Client: The target is a RelE/StbE family addiction module toxin from the Microgenomates group: MDKKFEVYTLKKIDKHLNRIHPNDKKRILGYFVKLYDSPFPKGFDIIKLEGTINSFRARIGKVRIIYTVNYKQKEIIIIKVKYRKNAYRN

The starting binder is a nanobody: QVQLQESGGGLVQAGGSLRLSCAASGSIDSFWRMGWYRQAPGKQRELVAVILDEATSYADSVKGRFTISRDNAKNTVYLQMDSLRPEDTAVYYCNARRIESPAGSYWGQGTQVTVSS

Predicted structure:
Amino acid sequence: MDKKFEVYTLKKIDKHLNRIHPNDKKRILGYFVKLYDSPFPKGFDIIKLEGTINSFRARIGKVRIIYTVNYKQKEIIIIKVKYRKNAYRN
Amino acid sequence: QVQLQESGGGLVQAGGSLRLSCAASGSIDSFWRMGWYRQAPGKQRELVAVILDEATSYADSVKGRFTISRDNAKNTVYLQMDSLRPEDTAVYYCNARRIESPAGSYWGQGTQVTVSS
């Protein structure tokens, strides 16, 4: 049977998630669960970050998520969670 | 620091239902990833279902038949198993882990589910 990815965050990410609006936090945690099935879930704006080894940026509504993929160990590490700068413009 | 106790396993005929419970000894918040795994004799332990906050994912072999849920007030995670098949026979383990790294993983002792023809 194919193994799912394990998904982890860096320690500071939990602190950031507690400061994010509840609806956005719900969407972010939902995205983490989708990453168990695939590092590139369908229906999301995901790009590979140039100059990095297996790092990607996904846009989840007003929030950007940056994560790394370790294919050998089947691990995904969430490195950053940030509101987009444009999210504060009306 | 988290202790997990499974219950609800047993013997059931194919097509039947069981509901497994996993009671946690500590507070489990939305940053705790809870999951059910199973291991049949002679096979590797496999993931059955995960829940993080309200989001869920399932192994393909159980989609549409099994439902994971959590009751934060009771500090308990459930696995509703419907339309059971003999190939679902296994020891079922509850697993808890914080999503942050580094993090320890906590396992229950397991509960046996046996599905007869």

Where does it sit?

Consultant: Numbering each chain sequentially, CDR3 runs along the target's strand at E6 to T9, while CDR2 covers a helical face including L29, F32, V33 and Y36. All structures and binding effects here are model predictions, not laboratory measurements.

Client: What does R97V do? The binder's R97 forms a salt bridge with target E6, hydrogen-bonds to Y36 and V7's backbone, and rests against Y8.

Consultant: It ranks worse than the start. Valine only grazes Y8, and the binder's R33 also loses its bond to Y36. A short hydrocarbon probably cannot replace arginine's polar network.

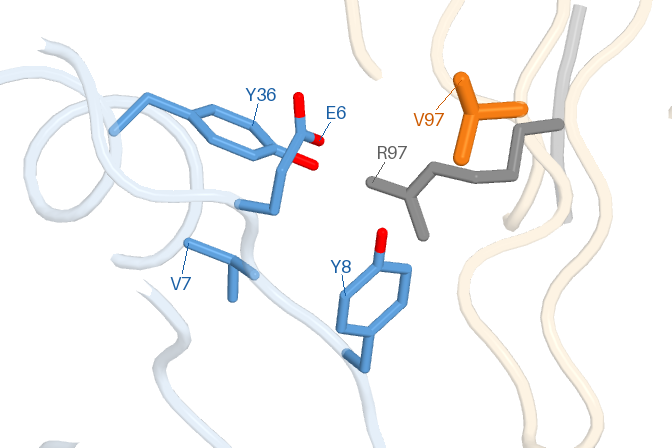
R97V near target E6, V7, Y8 and Y36, with the old side chain gray, the new orange and target residues blue. Dashes in these pictures mark polar contacts in a single prediction; the text counts only contacts that most of the models share.

Client: And D53M with S101W? D53 touches target L29; S101 meets Y8 and pairs backbones with T9.

Consultant: This design is less likely to bind, by the model. Methionine adds target K25 and tryptophan adds I77, but the binder's S30 loses its hydrogen bond to K25. That loss may outweigh the extra packing.

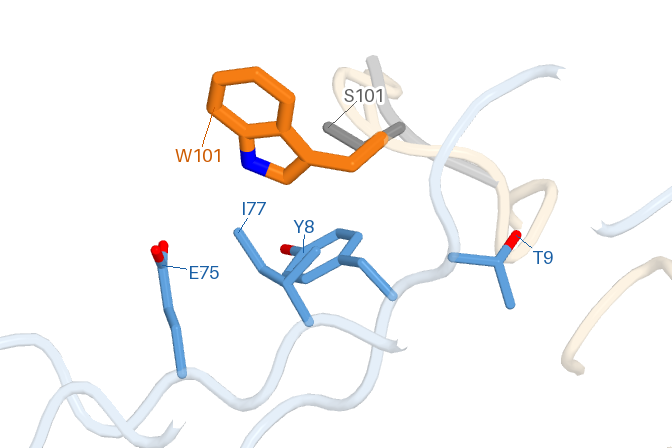
S101W near target Y8, T9, E75 and I77.

Client: What about A55V with I99E? A55 contacts target V33; I99 lies against T9 and F32, bonding to T9's backbone.

Consultant: The pair ranks far worse, with no reliable placement. Burying a charge beside F32 is a plausible cause, though valine could contribute.

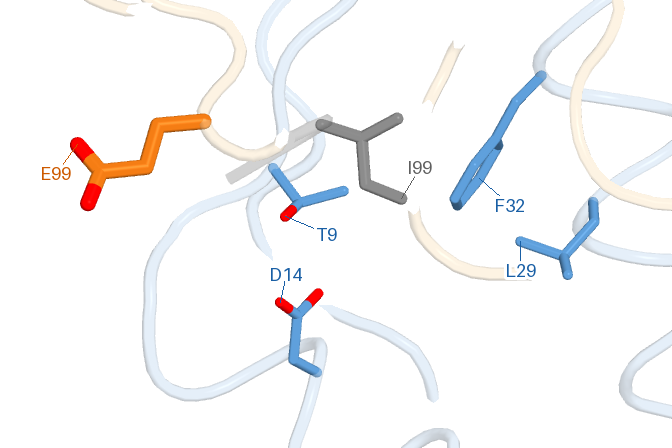
I99E overlaid on the earlier design's pose, near target T9, D14, L29 and F32.

Client: Y58 only brushes target K4. Does Y58F matter?

Consultant: The ranking is essentially unchanged. Phenylalanine brushes K4 too, so the hydroxyl seems dispensable. The start remains the running best.

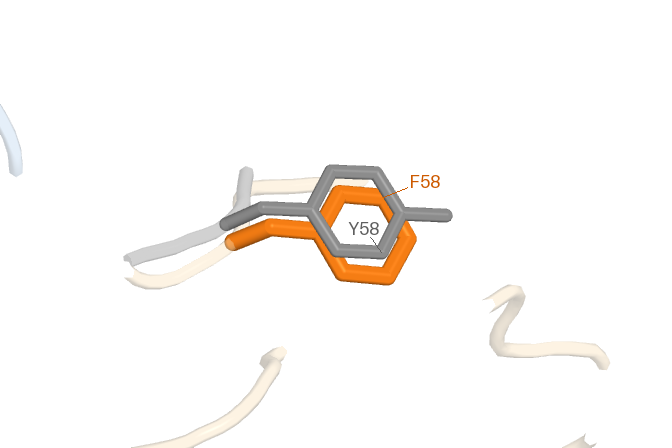
Y58F, with no target residue close enough to draw.

Client: Suppose R97Y comes with E100K. R97 holds target E6, V7, Y8 and Y36; E100 touches K11 and sits near the like-charged D14.

Consultant: Binding is far less likely, by the model, which cannot settle on a pose. Losing arginine's network fits the R97V result, but lysine's share is unknown.

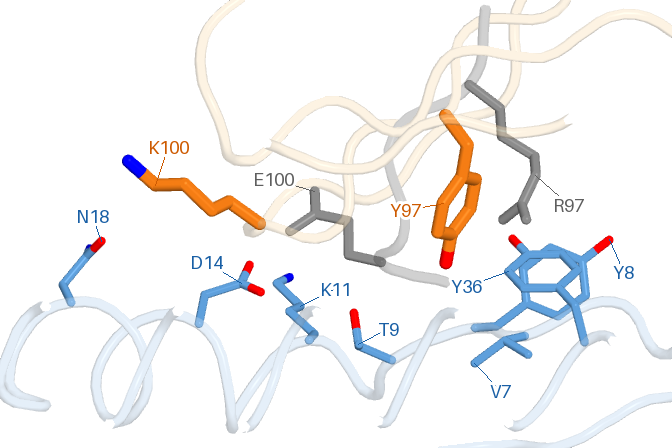
R97Y and E100K near target V7, Y8, T9, K11, D14, N18 and Y36.

Client: How about L52Y with Y58W? L52 nestles among target L29, F32 and V33, while Y58 skims K4.

Consultant: That ranks far worse, and the docking becomes uncertain. Tyrosine may be too large and polar for this hydrophobic patch, although tryptophan adds bulk too.

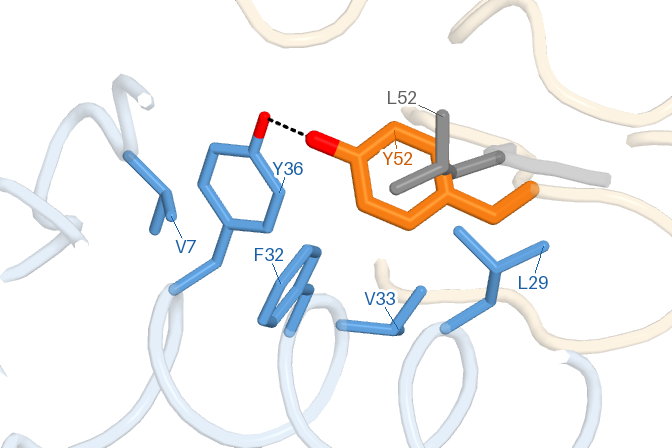
L52Y near target V7, L29, F32, V33 and Y36.

Client: S57 hydrogen-bonds to target D37. What happens with S57L?

Consultant: The design ranks worse. Leucine touches D37 without bonding, and the binder's R33 loses its bond to Y36. The carboxylate probably prefers a polar partner.

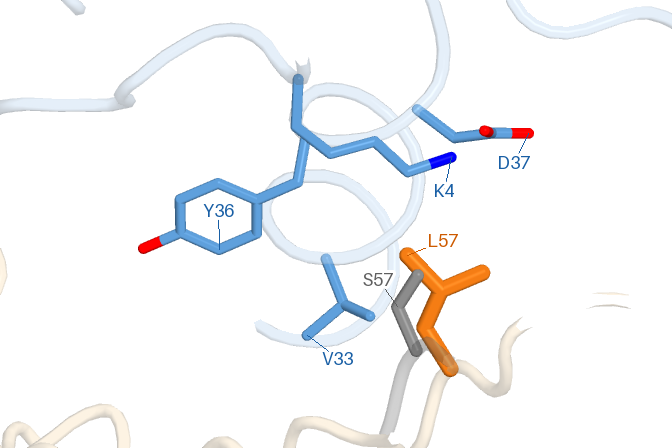
S57L near target K4, V33, Y36 and D37.

Client: And S57T, replacing that same partner of target D37?

Consultant: This one is more likely to bind, by the model, and becomes the running best. Threonine keeps the hydrogen bond and also reaches target V33 and Y36, presumably through its added methyl.

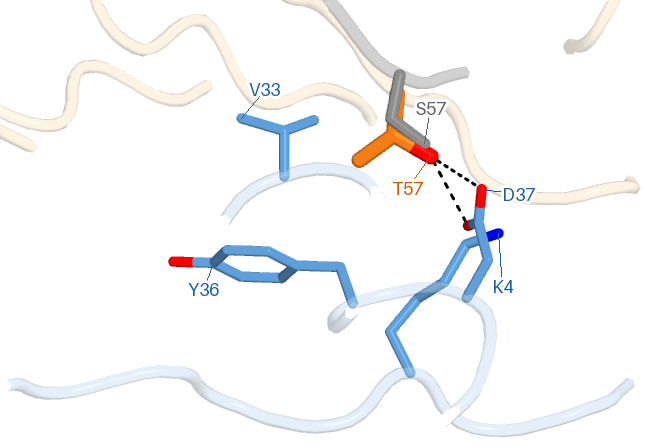
S57T near target K4, V33, Y36 and D37.

Client: On that background, what about L52Y with D53E? Both original residues touch target L29, and L52 also meets F32 and V33.

Consultant: It ranks far worse, leaving no trustworthy pose. Tyrosine is again a suspect, though it is not isolated.

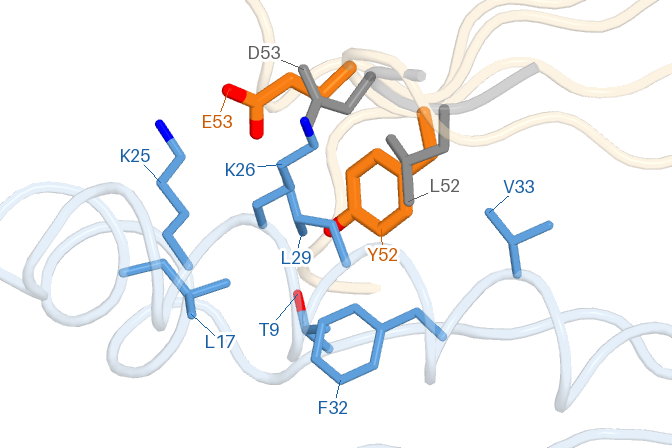
L52Y and D53E near target T9, L17, K25, K26, L29, F32 and V33.

Client: Consider T56I with T57F. T56 grazes target V33; T57 contacts V33 and Y36 and bonds to D37.

Consultant: Together they rank far worse. Isoleucine still only grazes V33. Phenylalanine meets target K4, Y36 and D37, but the D37 bond disappears, as does a backbone bond from the binder's Y58 to K4. Those losses may explain the drop.

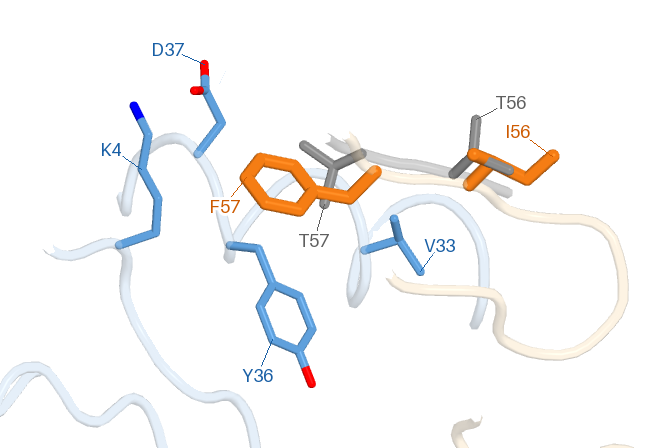
T56I and T57F near target K4, V33, Y36 and D37.

Client: What does A55S change, where alanine rests against target V33?

Consultant: The design ranks about level, so the running best stands. Serine keeps that contact, suggesting another small residue fits.

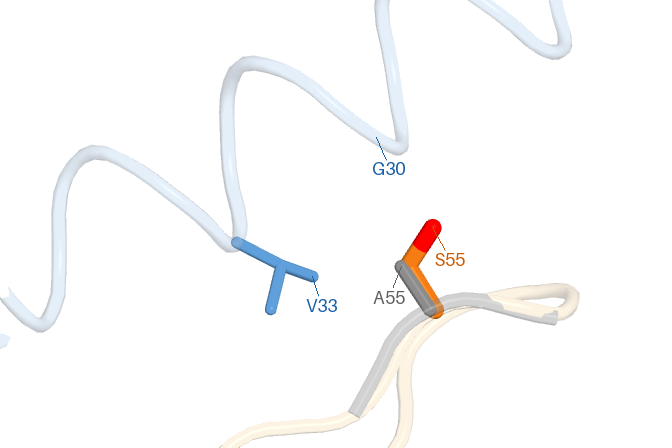
A55S near target G30 and V33.

Client: And L52Y with E54D? L52 sits among target L29, F32 and V33; E54 forms a salt bridge with K26.

Consultant: By the model, this is far less likely to bind, and its position is unresolved. Three different pairings with L52Y fare alike, implicating the tyrosine without proving it.

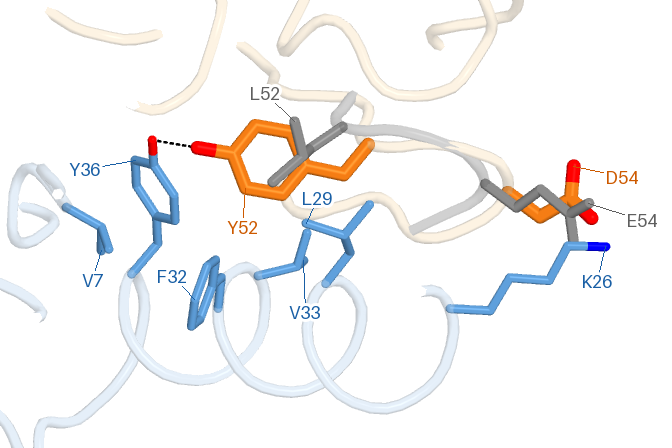
L52Y and E54D near target V7, K26, L29, F32, V33 and Y36.

Client: How does D53E fare with Y58G? D53 touches target L29, and Y58's backbone bonds to K4.

Consultant: Worse in rank. Both interactions survive, so the contacts don't explain it. Glycine might loosen the binder's backbone.

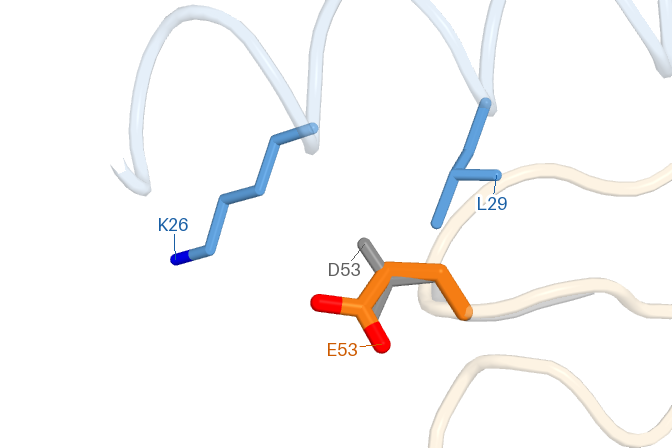
D53E near target K26 and L29.

Client: What about I99L with P102S? I99 contacts target F32 and T9, pairing backbones with T9; P102 has no lasting contact.

Consultant: The pair ranks better and becomes the running best. Leucine keeps isoleucine's contacts, and serine makes no steady ones. Elsewhere, the binder's D53 gains a salt bridge with K26, and its E100 a backbone bond to T9. The loop may settle more favorably, through either mutation or both.

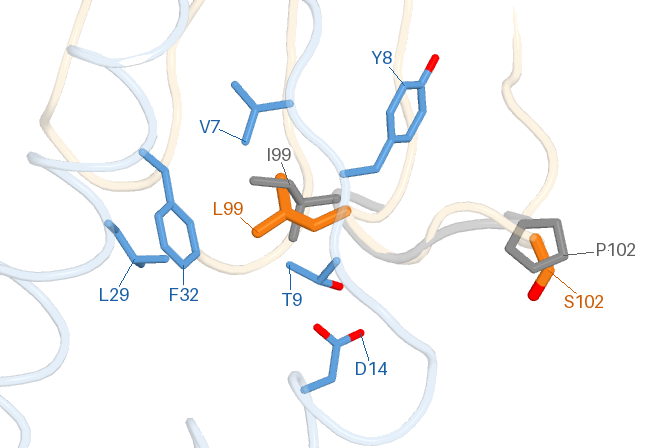
I99L and P102S near target V7, Y8, T9, D14, L29 and F32.

Client: Then E100S with S101I? Both original residues bond to target T9 through their backbones. E100 also touches K11 near D14, and S101 meets Y8.

Consultant: Binding becomes more likely, by the model, so both carry forward. The T9 bonds persist. Serine gives up K11 but removes the like charge near D14, while isoleucine adds target I77. Charge relief and packing may each help, though reaching I77 is no guarantee, since W101 does so too.

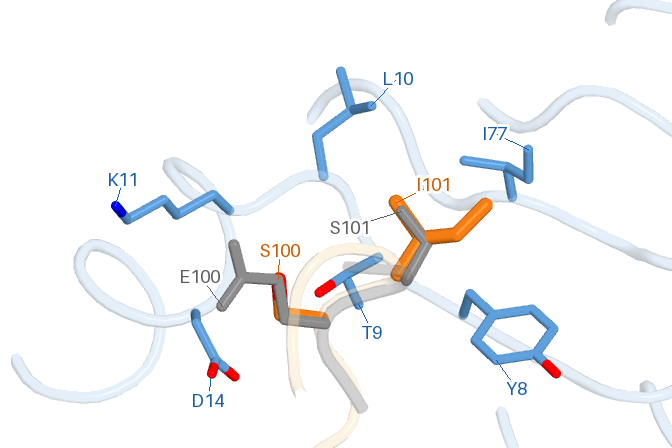
E100S and S101I near target Y8, T9, L10, K11, D14 and I77.

Client: And A55W with T57I? Both original residues contact target V33; T57 also meets Y36 and bonds to D37.

Consultant: This design ranks far worse. Tryptophan spreads over target L29, G30 and V33 and bonds to K26's backbone. Isoleucine keeps threonine's neighbors but loses the D37 bond, and the binder's L52 loses F32. Crowding and the missing hydroxyl could both contribute.

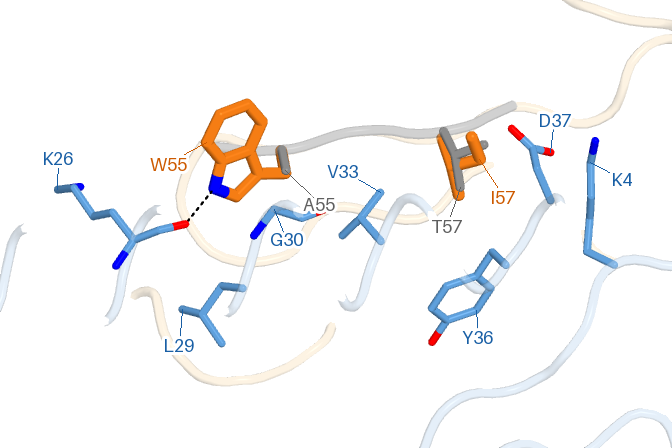
A55W and T57I near target K4, K26, L29, G30, V33, Y36 and D37.

Client: Which design is best overall?

Consultant: The one carrying S57T, I99L, E100S, S101I and P102S. It ranks far better than the start, with a confidently predicted interface: QVQLQESGGGLVQAGGSLRLSCAASGSIDSFWRMGWYRQAPGKQRELVAVILDEATTYADSVKGRFTISRDNAKNTVYLQMDSLRPEDTAVYYCNARRLSISAGSYWGQGTQVTVSS

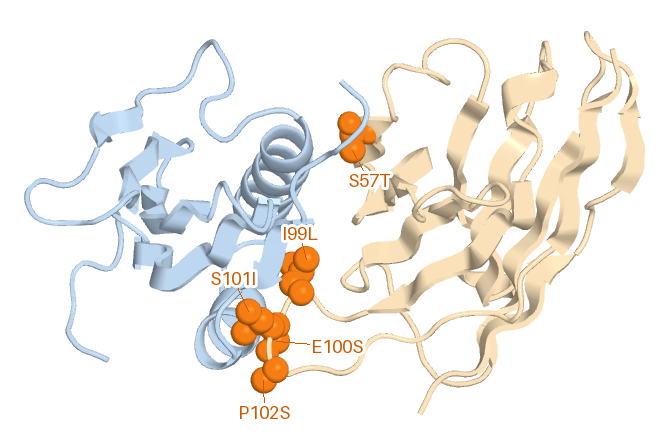
The final complex, with the target pale blue, the binder pale orange and side chains differing from the start as orange spheres.

Client: So what does this target want from a binder?

Consultant: Along the target's strand, the predictions favor arginine at binder position 97 for E6, V7 and Y36, and backbone bonds from 99 to 101 with T9. The best design puts leucine at 99 against F32, small, neutral serine at 100 near D14, and isoleucine at 101 against Y8 and I77.

On the helical face, they favor leucine at 52, a small residue at 55, and threonine at 57 to bond with D37 while touching V33 and Y36. Acidic binder residues 53 and 54 complement target K26.

They argue against replacing R97 or removing the hydroxyl at 57. On evidence from paired mutations only, they also disfavor tyrosine at 52, tryptophan at 55 and a negative charge at 99.